# A nanobody against a bacterial HIT domain-containing protein

The nanobody covers a surface of this bacterial HIT domain-containing protein where helices meet loops. The helices expose phenylalanine, valine and leucine side chains, while the neighboring loops present threonine, proline, arginine and aspartate.

Target sequence: MIAVYEGTDFYCDVAIPAPRLLDVVHESDEVLAFHHTRPFWRHHVVVVPKRHIASFTTVTAADEPVVRELLAVVQQVARRAEEKHGEAAVLTNLGRYQDSKHLHVHVHSGPQRESSTITS

Starting nanobody: QVQLVESGGGLVQPGGSLRLSCVASGFSDYESEIYFMGWFRQAPGKEREGLSLILVNKDNRTSYSDSVKGRFTISRDNAKNTVYLQMNSLKPEDTAVYYCVAGVEDEDTNALYWGQGTQVTVSS

The predicted pose of the binder on its target:
Amino acid sequence: MIAVYEGTDFYCDVAIPAPRLLDVVHESDEVLAFHHTRPFWRHHVVVVPKRHIASFTTVTAADEPVVRELLAVVQQVARRAEEKHGEAAVLTNLGRYQDSKHLHVHVHSGPQRESSTITS
Amino acid sequence: QVQLVESGGGLVQPGGSLRLSCVASGFSDYESEIYFMGWFRQAPGKEREGLSLILVNKDNRTSYSDSVKGRFTISRDNAKNTVYLQMNSLKPEDTAVYYCVAGVEDEDTNALYWGQGTQVTVSS
Repeated sequence: MIAVYEGTDFYCDVAIPAPRLLDVVHESDEVLAFHHTRPFWRHHVVVVPKRHIASFTTVTAADEPVVRELLAVVQQVARRAEEKHGEAAVLTNLGRYQDSKHLHVHVHSGPQRESSTITS
Repeated sequence: QVQLVESGGGLVQPGGSLRLSCVASGFSDYESEIYFMGWFRQAPGKEREGLSLILVNKDNRTSYSDSVKGRFTISRDNAKNTVYLQMNSLKPEDTAVYYCVAGVEDEDTNALYWGQGTQVTVSS
């Protein structure tokens, strides 16, 4: 089933249509990873499927190939972060913690920035 | 409520120039901050195309799509919450409605705002 997206979403409306405008870490037909435009941590990459999948918990069987590739990219980004910085965390927000209703995975290292908000 | 208003569109001959402006207003709260502004365009029957961003929170770093790099220049007037798009060497393929976009953070939200668009027509 294809979900119809009708909202305003940074990933669907800005990042995915124009990846060349971002600081891209990885791009394929199905997955985009880039340095977060408003980082919450000293080192902060966000990884998203190009297909609109609303949340980690709303993945369907049709999404499985995309989610497999998403996971592979997250692992690659996290491995590089751990190698470079000595630590990495991986998280994806749900419900009220998820400000943008497009599945996104944060891969981050280092201290949280003082004035950050947890969004997008 | 934040509002974006574009201006500067119009009819121009191939090879000509136009300068678009986009003014952001309606900030009622000193904690609201623009963290990026940019330009997209949409020609009839085509998908909206990203042209340029300026990342305010990354020291006004600019980026451009391949289709406009070298011809278009984005710039910003911080004091006026205004972004510009200088468009040189215009081609018929640049005919489109041009939209300003801004990312605005306040205490509760990270919101994306679009302007209503300004028509640019490149024709002999």

All structures and outcomes described here are computed from models of the interface, not measured. Numbering runs sequentially along each chain, without an antibody scheme. Residues belong to the nanobody unless labelled as the target's, and each candidate is made from and compared with the current lead, initially the starting nanobody.

1. The first candidate combines Glu33→Asp, Asn57→Ala, Gly103→Leu and Glu105→Gln. Asn57 in CDR2 hydrogen-bonds to the backbone of target Thr37, Glu105 in CDR3 forms a salt bridge with target Arg38, and the other two make no consistent contact. Predicted affinity falls sharply. No reliable pose emerges, so the cause cannot be traced to one edit.

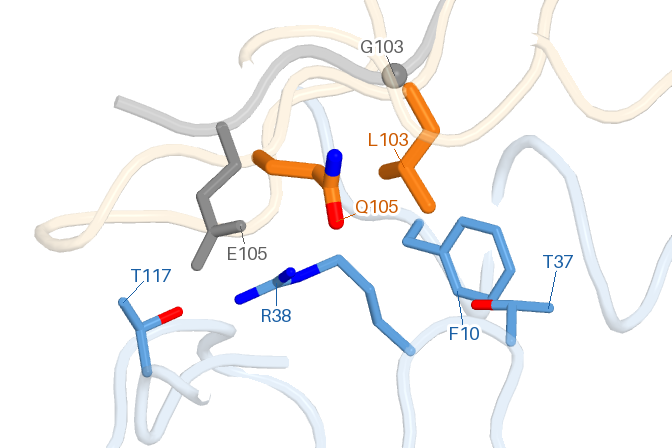
Glu105→Gln and Gly103→Leu are overlaid on the earlier pose near target Phe10 and Arg38, with old side chains gray, new ones orange and target residues blue. Dashes in these pictures mark polar contacts in a single prediction; some don't hold up in repeat predictions, and the text doesn't count them.

2. Phe36→Tyr, Leu53→Val, Glu105→Asp and Leu112→Val come together. Phe36 rests against target Phe10 and Val14, Leu53 against target Leu21, and Leu112 against target Val14, while Glu105 pairs with target Arg38. The calculation strongly disfavors the set. The nanobody cannot be placed confidently, perhaps because three hydrophobic contacts change at once.

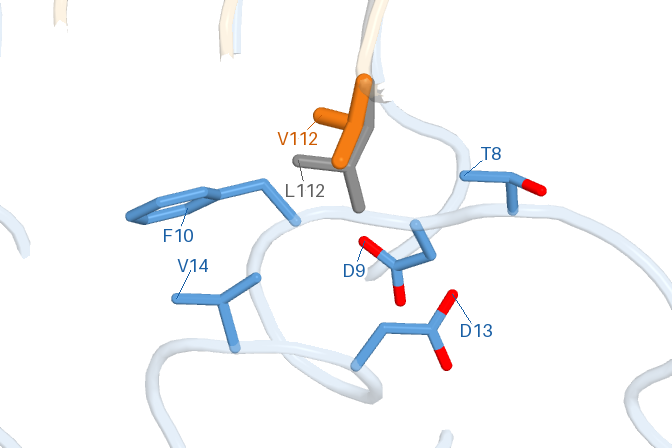
Leu112→Val is overlaid on the earlier pose near target Phe10 and Val14.

3. Leu53→Gly, Lys58→Ala, Glu105→Asn and Leu112→Asp replace residues touching target Leu21, Thr37, Arg38 and Val14, respectively. This candidate is predicted to bind far worse. It has no dependable pose, plausibly because it removes packing surface and brings a charge to a nonpolar patch.

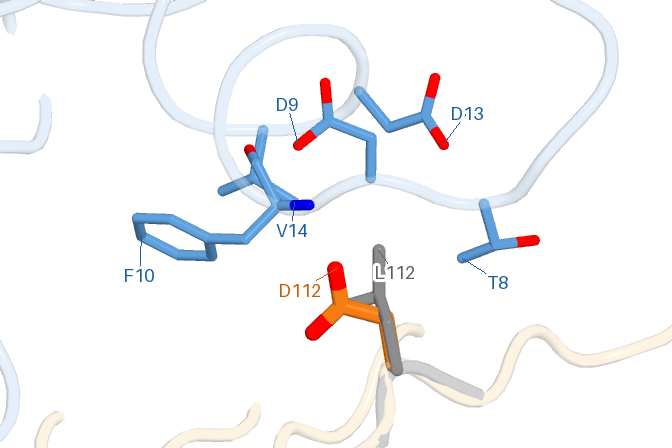
Leu112→Asp is overlaid on the earlier pose near target Asp13 and Val14.

4. Leu112→Val alone shortens the CDR3 side chain lying against target Val14. Predicted affinity rises, and this becomes the current lead. Val112 meets target Phe10, while Asn57 loses its hydrogen bond. A compact, branched group may fit better beside the aromatic ring.

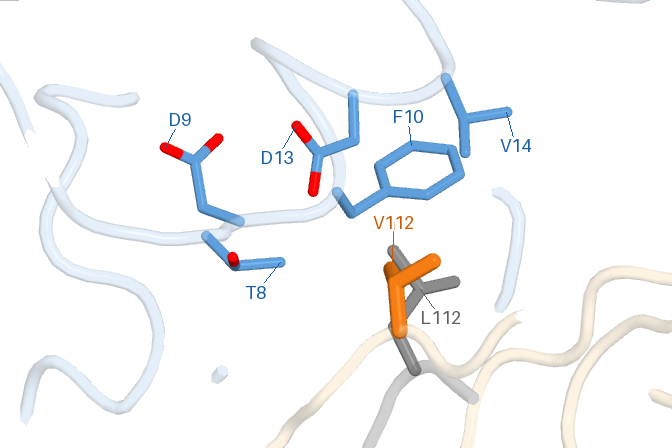
Leu112→Val is shown with target Phe10, Asp13 and Val14.

5. Tyr35→Phe removes the hydroxyl from a CDR1 ring that leans on target Arg38. Predicted binding is essentially unchanged, and tyrosine stays. Phenylalanine makes the same contact, suggesting that the hydroxyl contributes little.

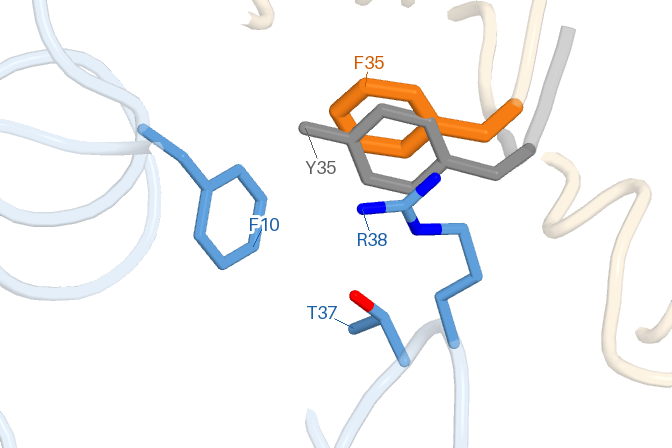
Tyr35→Phe appears beside target Thr37 and Arg38.

6. Asn110→Tyr enlarges a CDR3 residue that contacts target Asp99. The edit is predicted to impair binding and is dropped. Tyr110 lies against target Arg38 instead, and Asn57 and Glu105 stop packing there. Leu55 loses target Thr37, although Asn57 regains its hydrogen bond. The ring probably displaces useful contacts around the arginine.

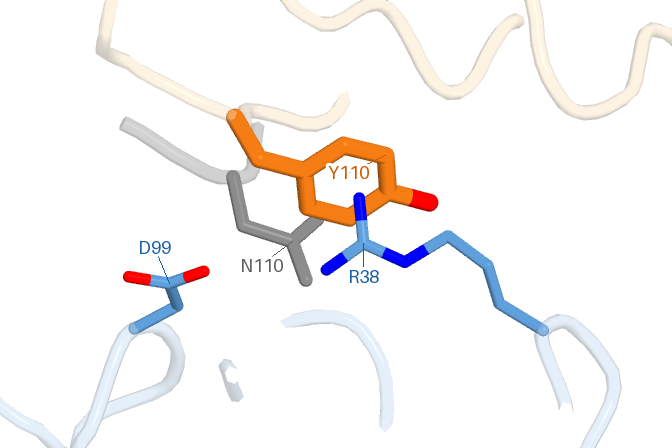
Asn110→Tyr is shown with target Arg38 and Asp99.

7. This candidate carries Glu33→Trp, Asn57→Leu and Lys58→Ser. Glu33 has no steady partner, Asn57 touches target Arg38, and Lys58 lies along target Thr37 and Pro39 while hydrogen-bonding to the backbone of target His36. The calculation disfavors the combination. In a shifted pose, Trp33 reaches target Ile118 and Leu57 keeps the arginine contact, but Ser58 only grazes the loop, which may explain the loss.

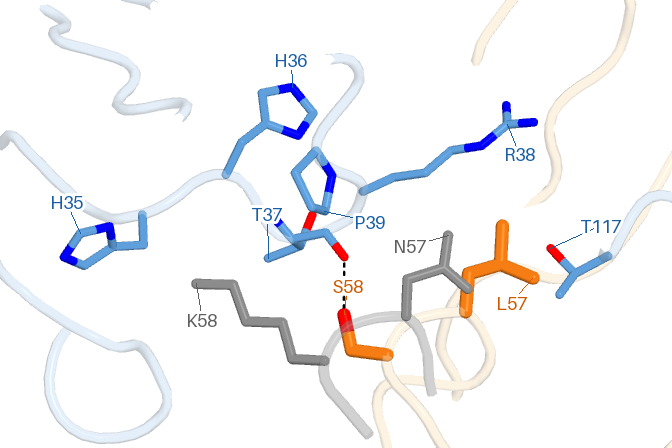
Lys58→Ser and Asn57→Leu appear beside the target stretch from His35 to Pro39.

8. Lys58→Leu replaces the same CDR2 lysine, with its contacts to target His36, Thr37 and Pro39. The candidate is predicted to bind better and becomes the current lead. Leucine gives up the hydrogen bond but still covers target Thr37 and Pro39. It likely supplies the nonpolar contact without the cost of partly burying a charge.

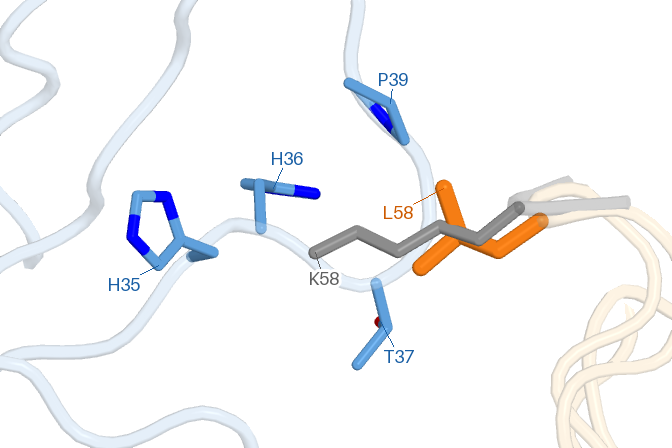
Lys58→Leu is shown with target His36, Thr37 and Pro39.

9. Thr109→Gly removes a CDR3 side chain that only brushes target Asp99. Predicted affinity holds level, and the current lead stands. Glycine's contact is just as marginal, consistent with a peripheral position.

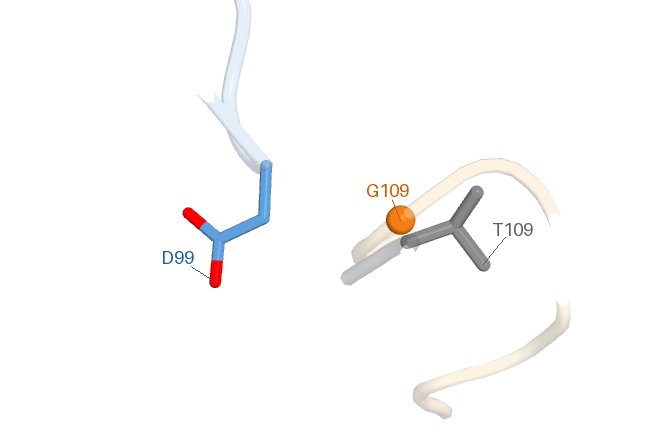
Thr109→Gly appears near target Asp99.

10. Glu33→Asp shortens a CDR1 acid with no lasting target contact. The calculation shows no clear preference, so the edit is not retained here. Aspartate keeps the charge and likewise finds no partner.

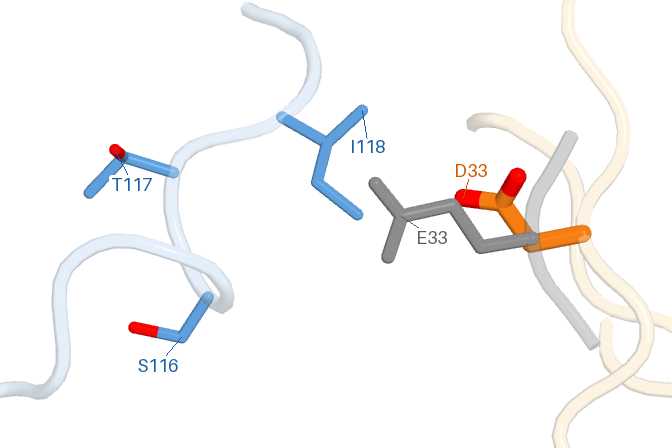
Glu33→Asp is shown with target Ser116, Thr117 and Ile118.

11. Glu31→Ser and Asn57→Ala join Glu33→Asp and Thr109→Gly. Neither glutamate engages the target, Asn57 touches target Arg38, and Thr109 skims target Asp99. The calculation favors this candidate, and all four edits carry forward. The contacts stay much the same and do not explain the gain. Since the edits at 33 and 109 are neutral alone, those at 31 or 57 may matter, but neither is isolated.

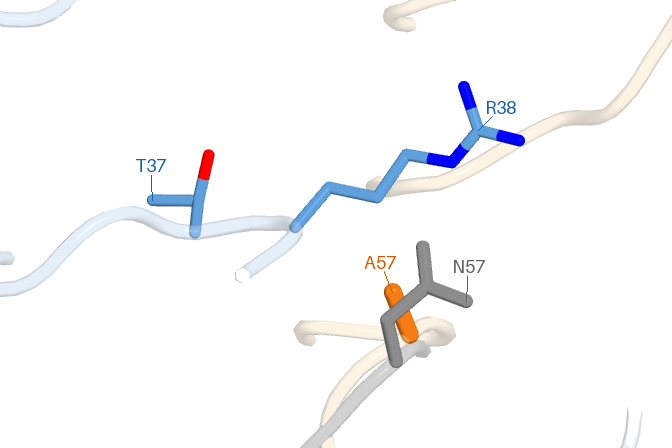
Asn57→Ala appears beside target Thr37 and Arg38.

12. Asn110→Ser shrinks a residue that now both packs against target Asp99 and shares a backbone hydrogen bond with it. Predicted binding is about the same, and asparagine remains. Serine loses the packing but keeps the bond, which needs no side-chain atoms. A new hydrogen bond from framework Trp114 to target Asp13 may compensate.

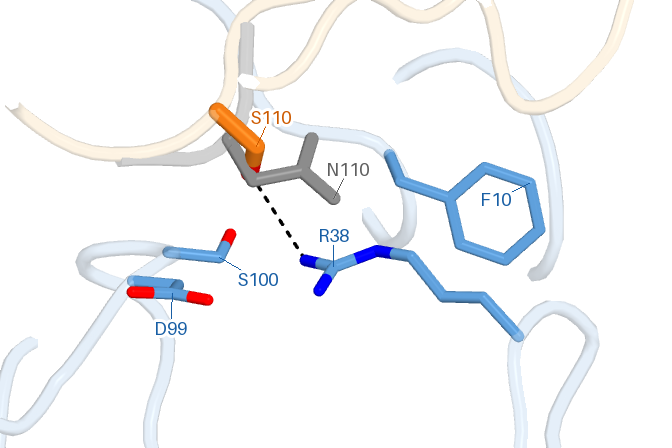
Asn110→Ser is shown with target Asp99 and Ser100.

13. Phe36→Tyr, Ala57→Glu, Gly109→Met and Asn110→Ser are combined. Phe36 touches target Phe10 and Val14, Ala57 touches target Arg38, and Gly109 grazes target Asp99, to which Asn110 bonds. Predicted affinity falls. The pose moves, Ser110 lacks the backbone bond, and framework Asp66 loses its salt bridge to target Arg20. Tyr36 and Glu57 keep the earlier packing and Val112 gains target Asp9, but the polar losses seem to weigh more.

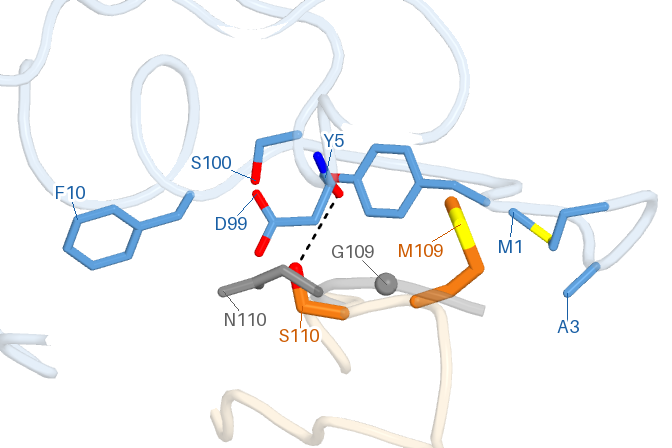
Asn110→Ser and Gly109→Met appear with target Phe10, Asp99 and Ser100.

14. Phe36→Leu, Leu55→Phe and Gly103→His alter one residue in each CDR. Phe36 contacts target Phe10 and Val14, Leu55 contacts target Thr37, and Gly103 has no steady partner. The set is predicted to improve binding and gives the new current lead. Leu36 touches target Phe10 and Thr37, Phe55 spans target Leu22 and Thr37, and His103 meets target Phe10. Asp33 gains a hydrogen bond to target Ser116, while Glu105 leaves target Arg38. Redistributing bulk probably improves the fit, though no single edit can be credited.

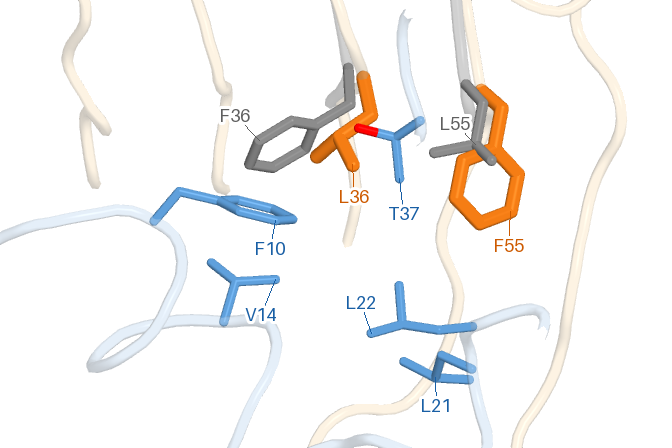
Phe36→Leu and Leu55→Phe are shown with target Phe10, Val14, Leu22 and Thr37.

15. The edits are Asp33→Glu, Tyr35→Gln, His103→Val and Val112→His. Asp33 now links target Arg38 and Ser116, Tyr35 leans on that arginine, His103 touches target Phe10, and Val112 covers target Phe10 and Val14. Predicted affinity falls steeply. The pose shifts, with new hydrogen bonds from His112 to target Gly7 and Asp13 and from Gln35 to target Thr37. These apparently cannot repay the contacts lost between position 112 and target Phe10, Phe55 and target Leu22, and position 33 and target Ser116.

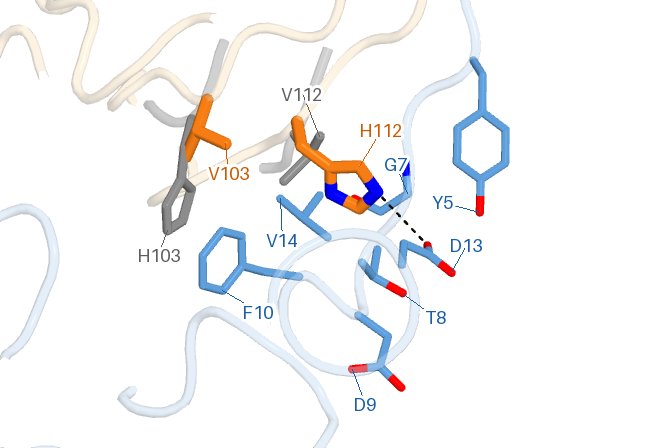
Val112→His and His103→Val appear with target Gly7, Phe10, Asp13 and Val14.

16. Asp29→Asn and Tyr30→His change CDR1 residues that brush target Ile118, while Leu58→Phe enlarges the side chain on target Thr37 and Pro39. The candidate is predicted to bind worse. Phe58 retains only the proline contact, Asn29 and His30 find no partner, and Asp33 loses its salt bridge and hydrogen bond. Either altered loop could be responsible.

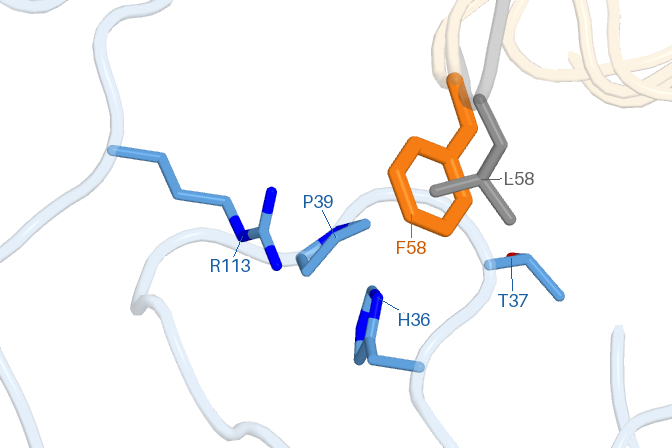
Leu58→Phe is shown with target His36, Thr37 and Pro39.

17. This candidate combines Ser31→Trp, Leu58→Thr, Val101→Leu and His103→Ile. Ser31 and Val101 lightly touch target Ile118 and Val14, respectively, Leu58 covers target Thr37 and Pro39, and His103 meets target Phe10. It is heavily disfavored by the calculation. In an altered pose, Leu101 packs against target Val14, Ile103 keeps target Phe10, and polar contacts form elsewhere. However, Thr58 scarcely reaches the target loop, Leu36 leaves target Thr37, and Asp33 loses both partners, which likely outweighs those gains.

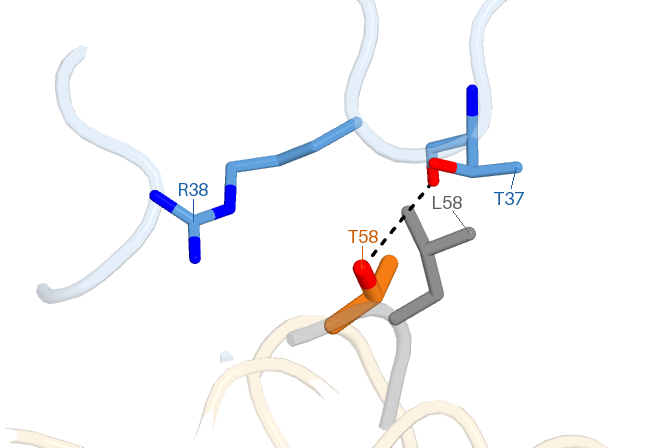
Leu58→Thr appears near target Thr37 and Arg38, with the earlier nanobody overlaid on the new pose.

The best design overall is candidate 14, which is predicted to bind far better than the start, with a confidently modelled interface. It carries Glu31→Ser, Glu33→Asp, Phe36→Leu, Leu55→Phe, Asn57→Ala, Lys58→Leu, Gly103→His, Thr109→Gly and Leu112→Val.

Final nanobody: QVQLVESGGGLVQPGGSLRLSCVASGFSDYSSDIYLMGWFRQAPGKEREGLSLIFVALDNRTSYSDSVKGRFTISRDNAKNTVYLQMNSLKPEDTAVYYCVAHVEDEDGNAVYWGQGTQVTVSS

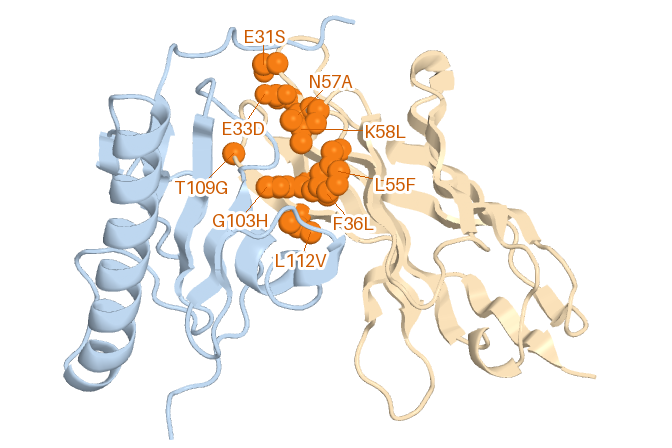
The whole final complex shows the target in pale blue, the nanobody in pale orange and side chains that differ from the start as orange spheres.

Against this target, the predictions favor closely fitted, largely nonpolar packing. Target Phe10 is surrounded by Leu36, His103 and a compact Val112, with the valine supported by a single edit. Framework Phe40 covers target Val14 and Ala18, while Leu53 and Ser63 hold target Leu21.

On the target loop from Thr37 to Pro39, the calculation prefers a medium aliphatic side chain at position 58, accompanied in the best design by an aromatic at 55 and alanine at 57. Target Arg38 takes a ring at 35, either tyrosine or phenylalanine, and a salt bridge from Asp33. A small polar residue at 110 suits target Asp99.

The predictions argue against tyrosine at 110. With less certainty, because the edits come in groups, they also disfavor aspartate or histidine at 112 and small or aromatic residues at 58. Extra hydrogen bonds do not rescue predicted binding in the candidates that shift the pose and give up established packing.